Nanobody design against the methanogen homoaconitase small subunit

Target sequence: MDQIIRGRVWKFGDHIDTDVIIPGKYLRTTDMKVFAAHAMEGIDPDFSSNVRQGDIIVAGENFGCGSSREQAPLALKHAGISCVVARSFARIFFRNAINVGLPIIEADIECAQGDVCNIDLQQGKVRCGDKDYPGTKLPGFLLEILTDGGLVAHRKKLNTN

Starting nanobody (VHH): EVQLVESGGGLVQTGGSLRLSCTASGSSIAEFLLGWYRQVPGTQYELVAGINHKRDTLYEDSVKGRFTISRDNAKNTLYLQMNSLKPEDTGMYYCAGFDFEADEESWGQGTQVTVSS

Here is the predicted structure of the unmutated complex.
Amino acid sequence: MDQIIRGRVWKFGDHIDTDVIIPGKYLRTTDMKVFAAHAMEGIDPDFSSNVRQGDIIVAGENFGCGSSREQAPLALKHAGISCVVARSFARIFFRNAINVGLPIIEADIECAQGDVCNIDLQQGKVRCGDKDYPGTKLPGFLLEILTDGGLVAHRKKLNTN
Amino acid sequence: EVQLVESGGGLVQTGGSLRLSCTASGSSIAEFLLGWYRQVPGTQYELVAGINHKRDTLYEDSVKGRFTISRDNAKNTLYLQMNSLKPEDTGMYYCAGFDFEADEESWGQGTQVTVSS
């Protein structure tokens, strides 16, 4: 895992809920390409066509609120989002992000759409332009899970034999 | 607050097996992210295996195929089955857990595993 995450910012506001991140009508499939193609559709219908690998989301309070949806952080990860920076995360989204290996950090930063930020998850720091911002360090146990790509890679399947 | 206590360590010859247990008290660990760490004295802690509440698992490459992490939520207990043990597996093994509801990390005091050649 790279020590520093560097990416272009997609800026959003407060209370970005899981229906905004991945509308419920897409939850009937397990196809990651479908989740990625409709990521953030509830607020920006052009997100999936314009997002680039390594881009960063910057948001406000309570990112990922609403219903528990493992598909929400999966949609963001498979669309190419390298990290979500938010002032706070809903606890269920936080757990799901760790489990699917989507990096997250709590920080209150000032930036604009299209700015480039650098994120050091180990030190809990975000740099945008010439300014440094403190973020909340993740406990080492969680950080290691994230750097190993999460736990969902091998979901148990029913054996028919 | 959760208290974690490891057991099952000991001395075993190369090729042997051990089963480590981690019993929790104070509250249920059913929703916790759980894991086993190990440390050879004078080195950094290394994540050996992890398991979430849905029983998805993660293993450090050097133990894949030899170690199995599991959980028994009814007994409030985490396990590590260690097979085909090597001298390189020698170390102090720690149980760790993270409670997402309380935003709290917990660690046990460790159990020694020694693999003789």
């Amino acid at each position: 895992m790279d020590q520093i995450i560097r990416g272009r910012v997609w800026k959003f506001g407060d209370h970005i809920d899981t229906d905004v991140i991945i509308p419920g009508k897409y939850l009937r499939t397990t196809d990651m390409k479908v989740f990625a193609a409709h990521a953030m559709e509830g607020i920006d219908p052009d997100f999936s066509s314009n997002v680039r690998q390594g881009d960063i989301i910057v948001a406000g309070e309570n990112f990922g609120c609403g219903s528990s949806r493992e598909q929400a952080p999966l949609a963001l990860k498979h669309a190419g989002i390298s990290c979500v920076v938010a002032r706070s995360f809903a606890r269920i989204f936080f757990r799901n992000a760790i489990n699917v290996g989507l990096p997250i950090i709590e920080a209150d930063i000032e930036c604009a759409q299209g700015d480039v930020c650098n994120i050091d998850l180990q030190q809990g720091k975000v740099r945008c332009g010439d300014k440094d911002y403190p973020g909340t360090k993740l406990p080492g146990f969680l950080l290691e899970i994230l750097t190993d790509g999460g736990l969902v890679a091998h979901r148990k399947k029913l054996n028919t034999n | 607050e959760v208290q974690l206590v490891e057991s099952g360590g000991g001395l075993v010859q190369t090729g042997g097996s051990l089963r480590l247990s981690c019993t929790a008290s104070g509250s249920s660990i059913a929703e916790f992210l759980l894991g086993w760490y190990r440390q050879v004295p004078g080195t950094q802690y290394e994540l050996v295996a992890g398991i979430n509440h849905k029983r998805d698992t993660l293993y450090e490459d050097s133990v894949k195929g030899r170690f199995t992490i599991s959980r028994d939520n009814a007994k409030n207990t985490l396990y590590l089955q260690m097979n085909s043990l090597k001298p390189e597996d020698t170390g102090m093994y720690y149980c760790a857990g993270f409670d997402f509801e309380a935003d709290e990390e917990s660690w046990g005091q460790g159990t020694q595993v020694t693999v003789s050649s």

Residues are numbered sequentially along each chain, not by an antibody scheme. None of these binders has been made or assayed; all structures and binding effects are predictions.

The site is largely helical, with nonpolar target residues (Phe94, Pro139, Phe141, Leu142, Leu151) alongside charged ones (Glu70, Arg95, Glu144, Arg155). Binder Leu33, Tyr37, Leu47 and Phe98 surround target Phe141. Binder Glu31 forms a salt bridge with target Arg95, and binder Asn52 hydrogen-bonds to target Asn99. Mutations always refer to the binder and are made on the current lead, initially the starting design.

Variant 1. Consider G35A/T57V/G97P/F100Y. Binder Gly35 and Gly97 graze target Phe141, Thr57 grazes target Leu151, and Phe100 lies against target Phe94, Arg95 and Leu142. Predicted affinity is lower than the current lead's. No reliable binding geometry emerges, and the four mutations cannot be judged separately.

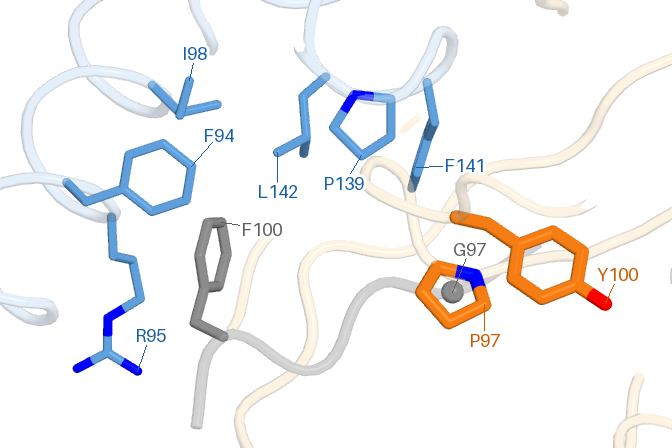
F100Y and G97P, overlaid on the lead's pose near target Phe94, Arg95, Phe141 and Leu142, with old side chains gray, new ones orange and target residues blue. Dashes in these pictures mark polar contacts in a single prediction; some don't hold up in repeat predictions, and the text doesn't count them.

Variant 2. G97I puts a branched side chain on the CDR3 glycine that brushes target Phe141. With it, the binder is expected to rank below the current lead. Its placement is uncertain; the position may lack room for a side chain or need glycine's backbone freedom.

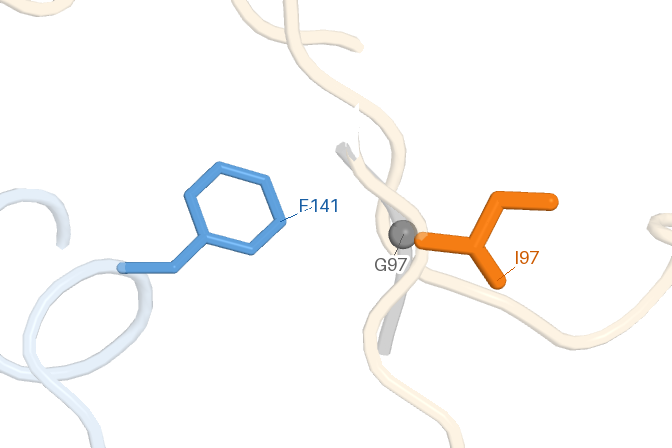
G97I, overlaid on the lead's pose beside target Phe141.

Variant 3. F100N replaces the CDR3 ring resting on target Phe94, Arg95 and Leu142. This variant is predicted to bind worse. The model cannot settle on a pose, plausibly because a small polar amide covers this mostly nonpolar patch poorly.

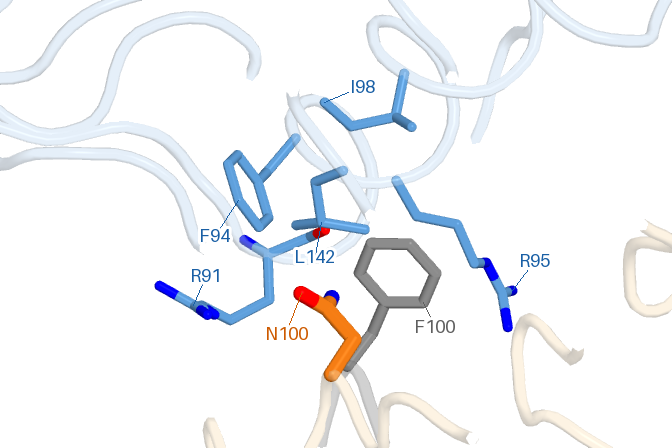
F100N, overlaid on the lead's pose near target Phe94, Arg95 and Leu142.

Variant 4. D56I removes a CDR2 aspartate that touches target Leu151 and pairs with target Arg155, but also sits near the like-charged target Glu70. The variant is predicted to underperform the current lead. Its contacts are unresolved, but losing the salt bridge probably costs more than relieving the repulsion gains.

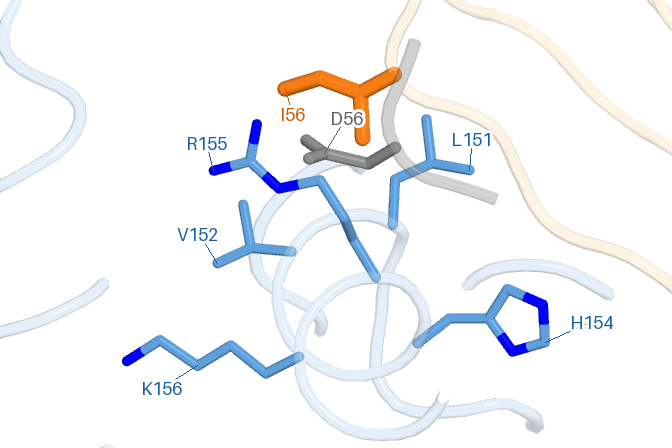
D56I near target Leu151, Val152 and Arg155.

Variant 5. K54Y replaces a CDR2 lysine that forms a salt bridge with target Glu70 while lying close to the positive target Arg155. When it is modeled, the complex is about as stable as before, so the lead stays. Tyr54 only skims Glu70, and binder Asp56 no longer sits close to that acid. The lost attraction and reduced repulsion may roughly cancel.

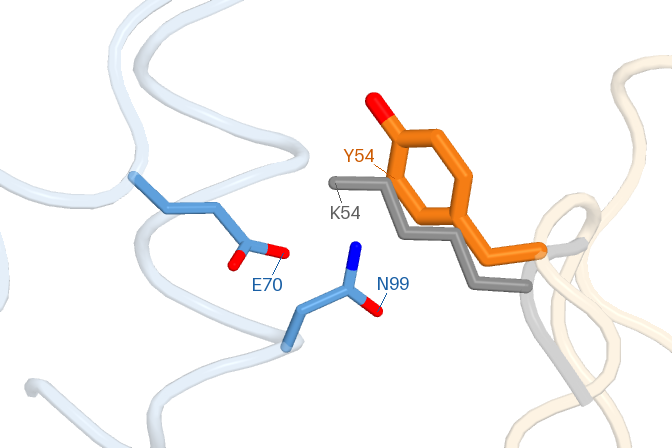
K54Y near target Glu70 and Asn99.

Variant 6. F100L puts an aliphatic side chain where the ring meets target Phe94, Arg95 and Leu142. In this binder, it reduces predicted binding. No dependable pose results. Leucine is still nonpolar, so hydrophobicity alone seems insufficient here.

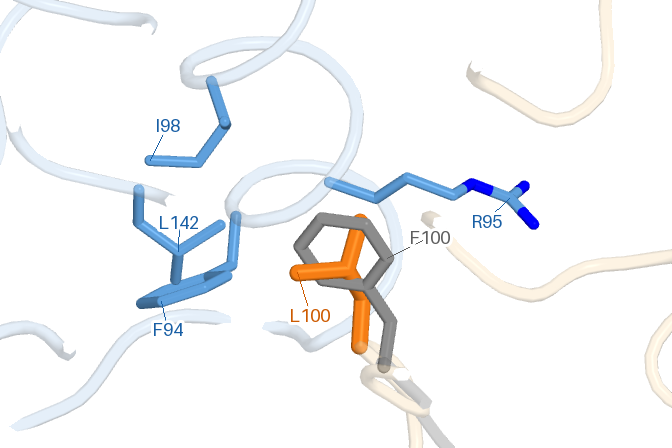
F100L near target Phe94, Arg95, Ile98 and Leu142.

Variant 7. Consider F100I, a beta-branched replacement for the same ring against target Phe94, Arg95 and Leu142. Expected affinity falls relative to the current lead, and the docking is again uncertain. Together with asparagine and leucine, this suggests a need for a broad, flat ring that can reach both the nonpolar residues and the arginine.

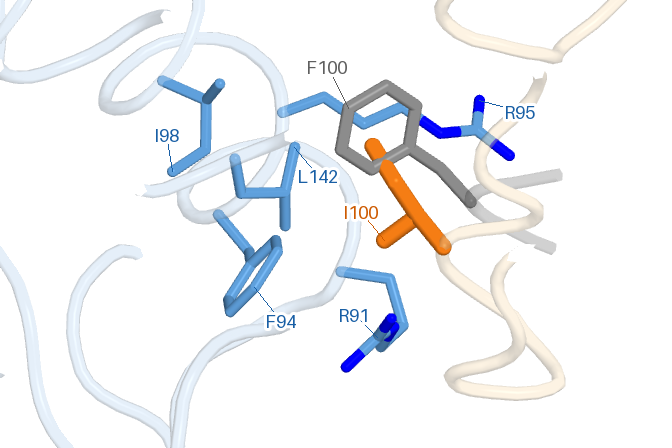
F100I near target Arg91, Phe94, Arg95 and Leu142.

Variant 8. K54L removes the lysine lying between its partner, target Glu70, and the like-charged target Arg155. With it, the binder is expected to rank above the current lead, and it takes over that role. Leu54 touches both residues only lightly. Shedding a positive charge near Arg155 may help, but tyrosine does that too without a gain, and the contacts do not explain the difference.

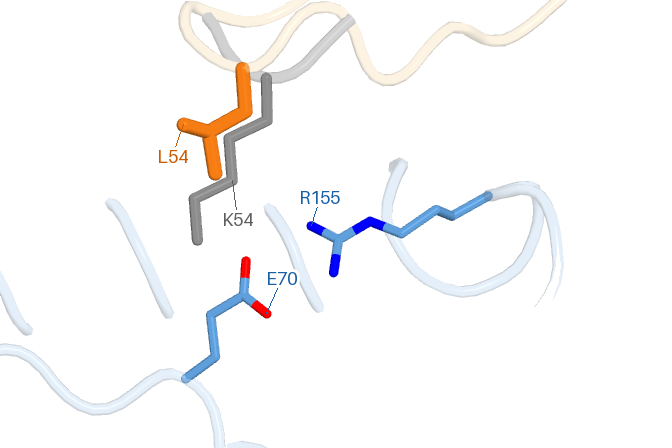
K54L near target Glu70 and Arg155.

Variant 9. G35R introduces a long, charged side chain at a glycine in faint contact with target Phe141. This variant is predicted to bind far worse. No credible pose is found; arginine would presumably crowd the binder residues around Phe141 and bury a charge among them.

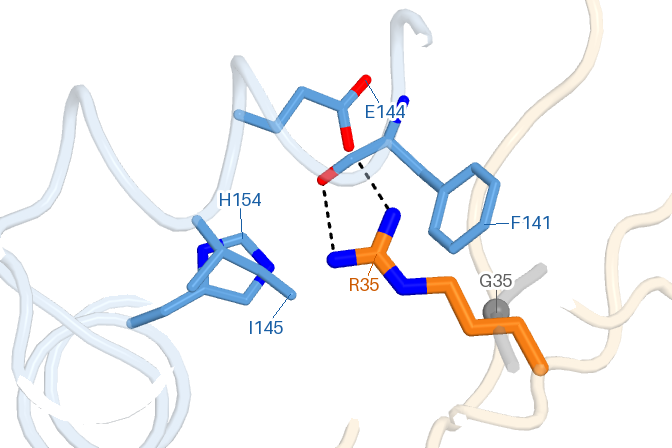
G35R near target Phe141, Glu144, Ile145 and His154.

Variant 10. A30S/D103F changes Ala30 in CDR1, which has no consistent target contact, and Asp103 in CDR3, which just reaches target Arg91. The pair is predicted to outperform the current lead and is carried forward. Phe103 settles against target Phe94 and Pro139, while Ser30 stays unengaged. Binder Leu33 loses contact with target Leu151, and binder Tyr37 with target Glu144. The added nonpolar contact is a plausible cause of the gain, though neither mutation is tried alone.

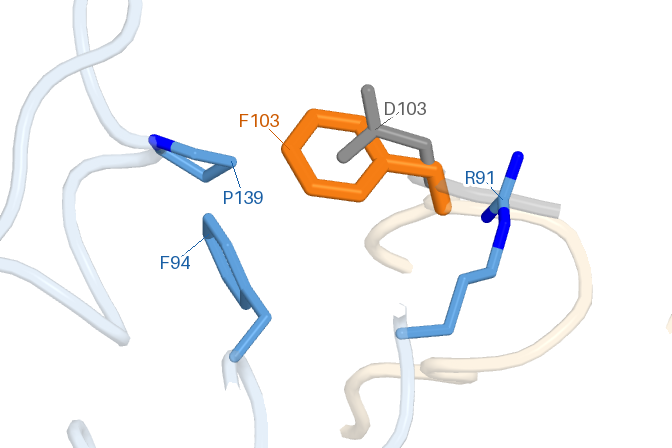
D103F near target Arg91, Phe94 and Pro139.

Variant 11. I51F/L54R/A96S/G97Y alters four binder residues. Ile51 skims target Leu151 and Leu54 skims target Arg155, while Ala96 rests on target Phe141 and Gly97 brushes it. When the set is modeled, the complex is greatly destabilized and has no well-defined geometry. Positive charge returning near Arg155 and bulk at position 97 are both suspects, but neither is isolated.

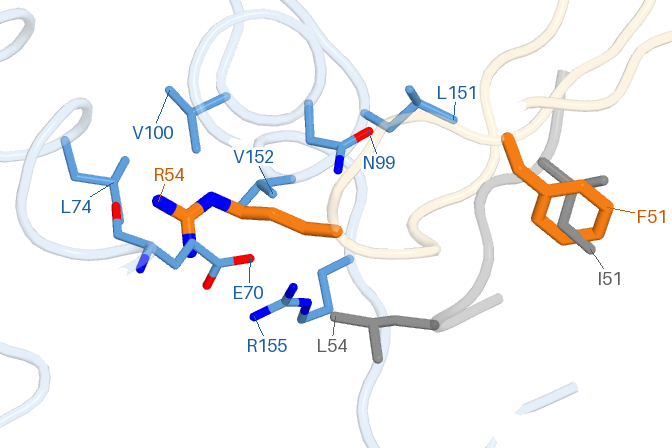
L54R and I51F, overlaid on the lead's pose near target Glu70, Leu151 and Arg155.

Variant 12. L34E places an acid at a CDR1 leucine in marginal contact with target Phe141. In this binder, it sharply reduces predicted binding, and the pose becomes unreliable. So slight a contact hardly explains the loss. This position usually faces the nanobody's core, where a charge could disturb the fold.

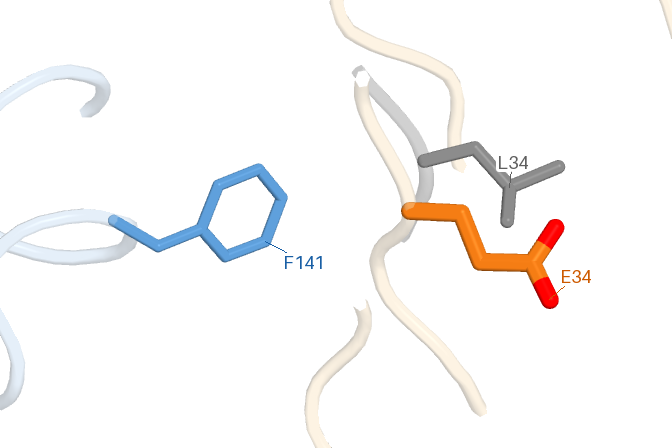
L34E beside target Phe141.

Variant 13. Consider G50N, at a CDR2 glycine that grazes target Leu151. Predicted affinity drops far below the current lead's. The variant cannot be placed with confidence, perhaps because its amide lacks hydrogen-bond partners in these nonpolar surroundings.

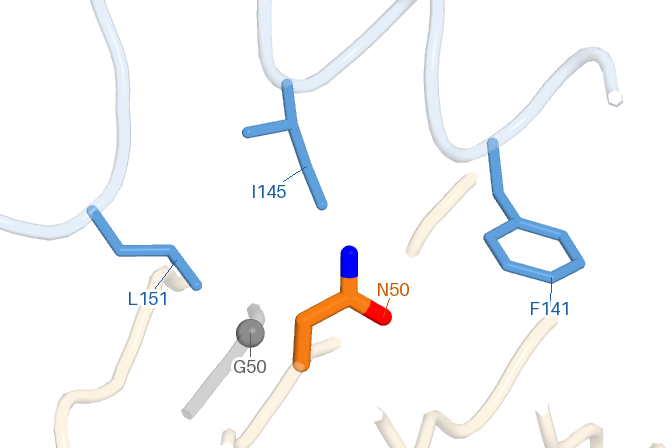
G50N near target Phe141, Ile145 and Leu151.

Variant 14. A96I enlarges the alanine that rests on target Phe141 at the base of CDR3. With it, the binder is expected to rank above the current lead, and the mutation is kept. Ile96 meets the same ring and gains no new partner, so it probably fills the space beside Phe141 more fully.

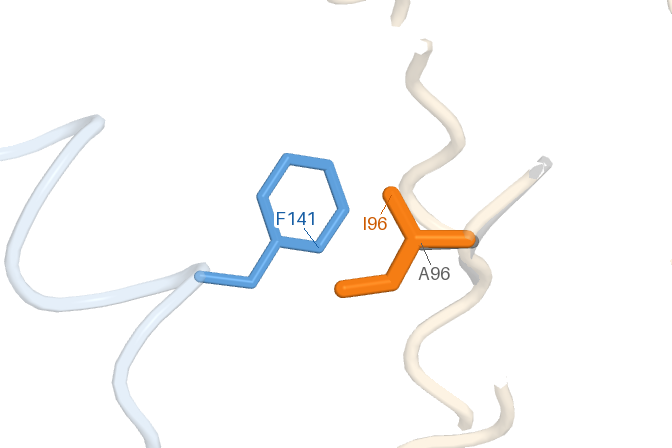
A96I beside target Phe141.

Variant 15. G50P/F100Y/A102S/E104T spans two loops. Binder Gly50 brushes target Leu151, Phe100 now lies against target Phe94, Arg95, Ile98 and Leu142, and Ala102 and Glu104 have no lasting target contact. This variant is predicted to bind better, and it becomes the lead. Pro50 nestles against target Phe141 and Ile145, and binder Leu33 also reaches Ile145. Tyr100 keeps the ring's contacts except Ile98, while Ser102 and Thr104 remain unengaged. Binder Asn52 loses its packing against target Asn99, and binder Glu105 loses a hydrogen bond to the Phe141 backbone. Proline may supply a compact nonpolar surface that asparagine cannot, but no mutation can be credited alone. F100Y, also present in variant 1, appears at least tolerated here.

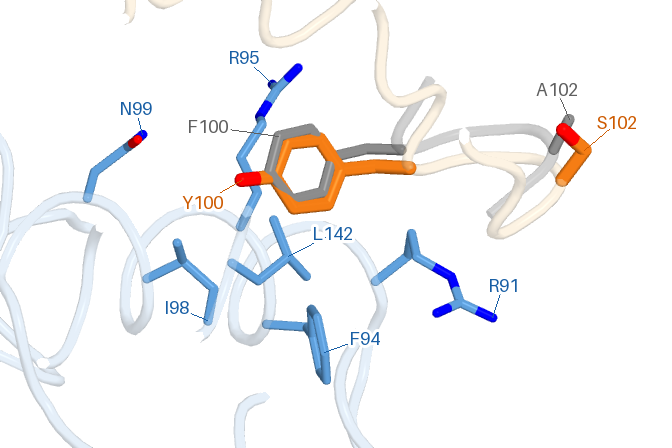
F100Y and A102S near target Arg91, Phe94, Arg95 and Leu142.

The best design overall is variant 15, carrying A30S/G50P/K54L/A96I/F100Y/A102S/D103F/E104T. It is predicted to bind far better than the starting design, with a confidently modeled interface.

Final sequence: EVQLVESGGGLVQTGGSLRLSCTASGSSISEFLLGWYRQVPGTQYELVAPINHLRDTLYEDSVKGRFTISRDNAKNTLYLQMNSLKPEDTGMYYCIGFDYESFTESWGQGTQVTVSS

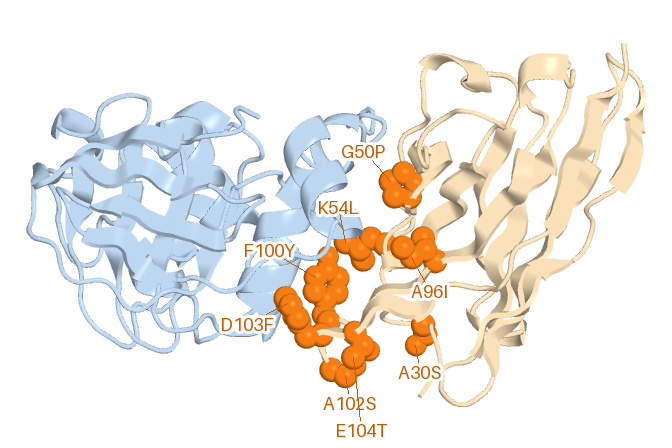
The whole final complex, with the target pale blue, the binder pale orange and side chains that differ from the start as orange spheres.

The predictions favor close nonpolar packing around target Phe141, supplied by binder Leu33, Tyr37, Leu47, Pro50, Ile96 and Phe98, with Leu33 and Pro50 extending to target Ile145. They favor an aromatic ring at binder position 100, against target Phe94, Arg95 and Leu142. A second ring at 103 covers target Phe94 and Pro139, although its benefit, like that of Pro50, is seen only in combination.

Around this core, the modeled interface keeps binder Asp56 paired with target Arg155, and leucine is preferred to lysine or tyrosine at binder position 54. Binder Glu31 pairs with target Arg95, and binder Asn52 and Tyr37 hydrogen-bond to target Asn99 and Glu144 respectively, though these three binder positions are never varied.

The predictions disfavor smaller, nonaromatic residues at binder position 100, loss of the acid at 56, charge at 34, asparagine at 50, and bulky replacements for Gly35 or Gly97. A binder residue that makes little contact with the target is not necessarily free to change.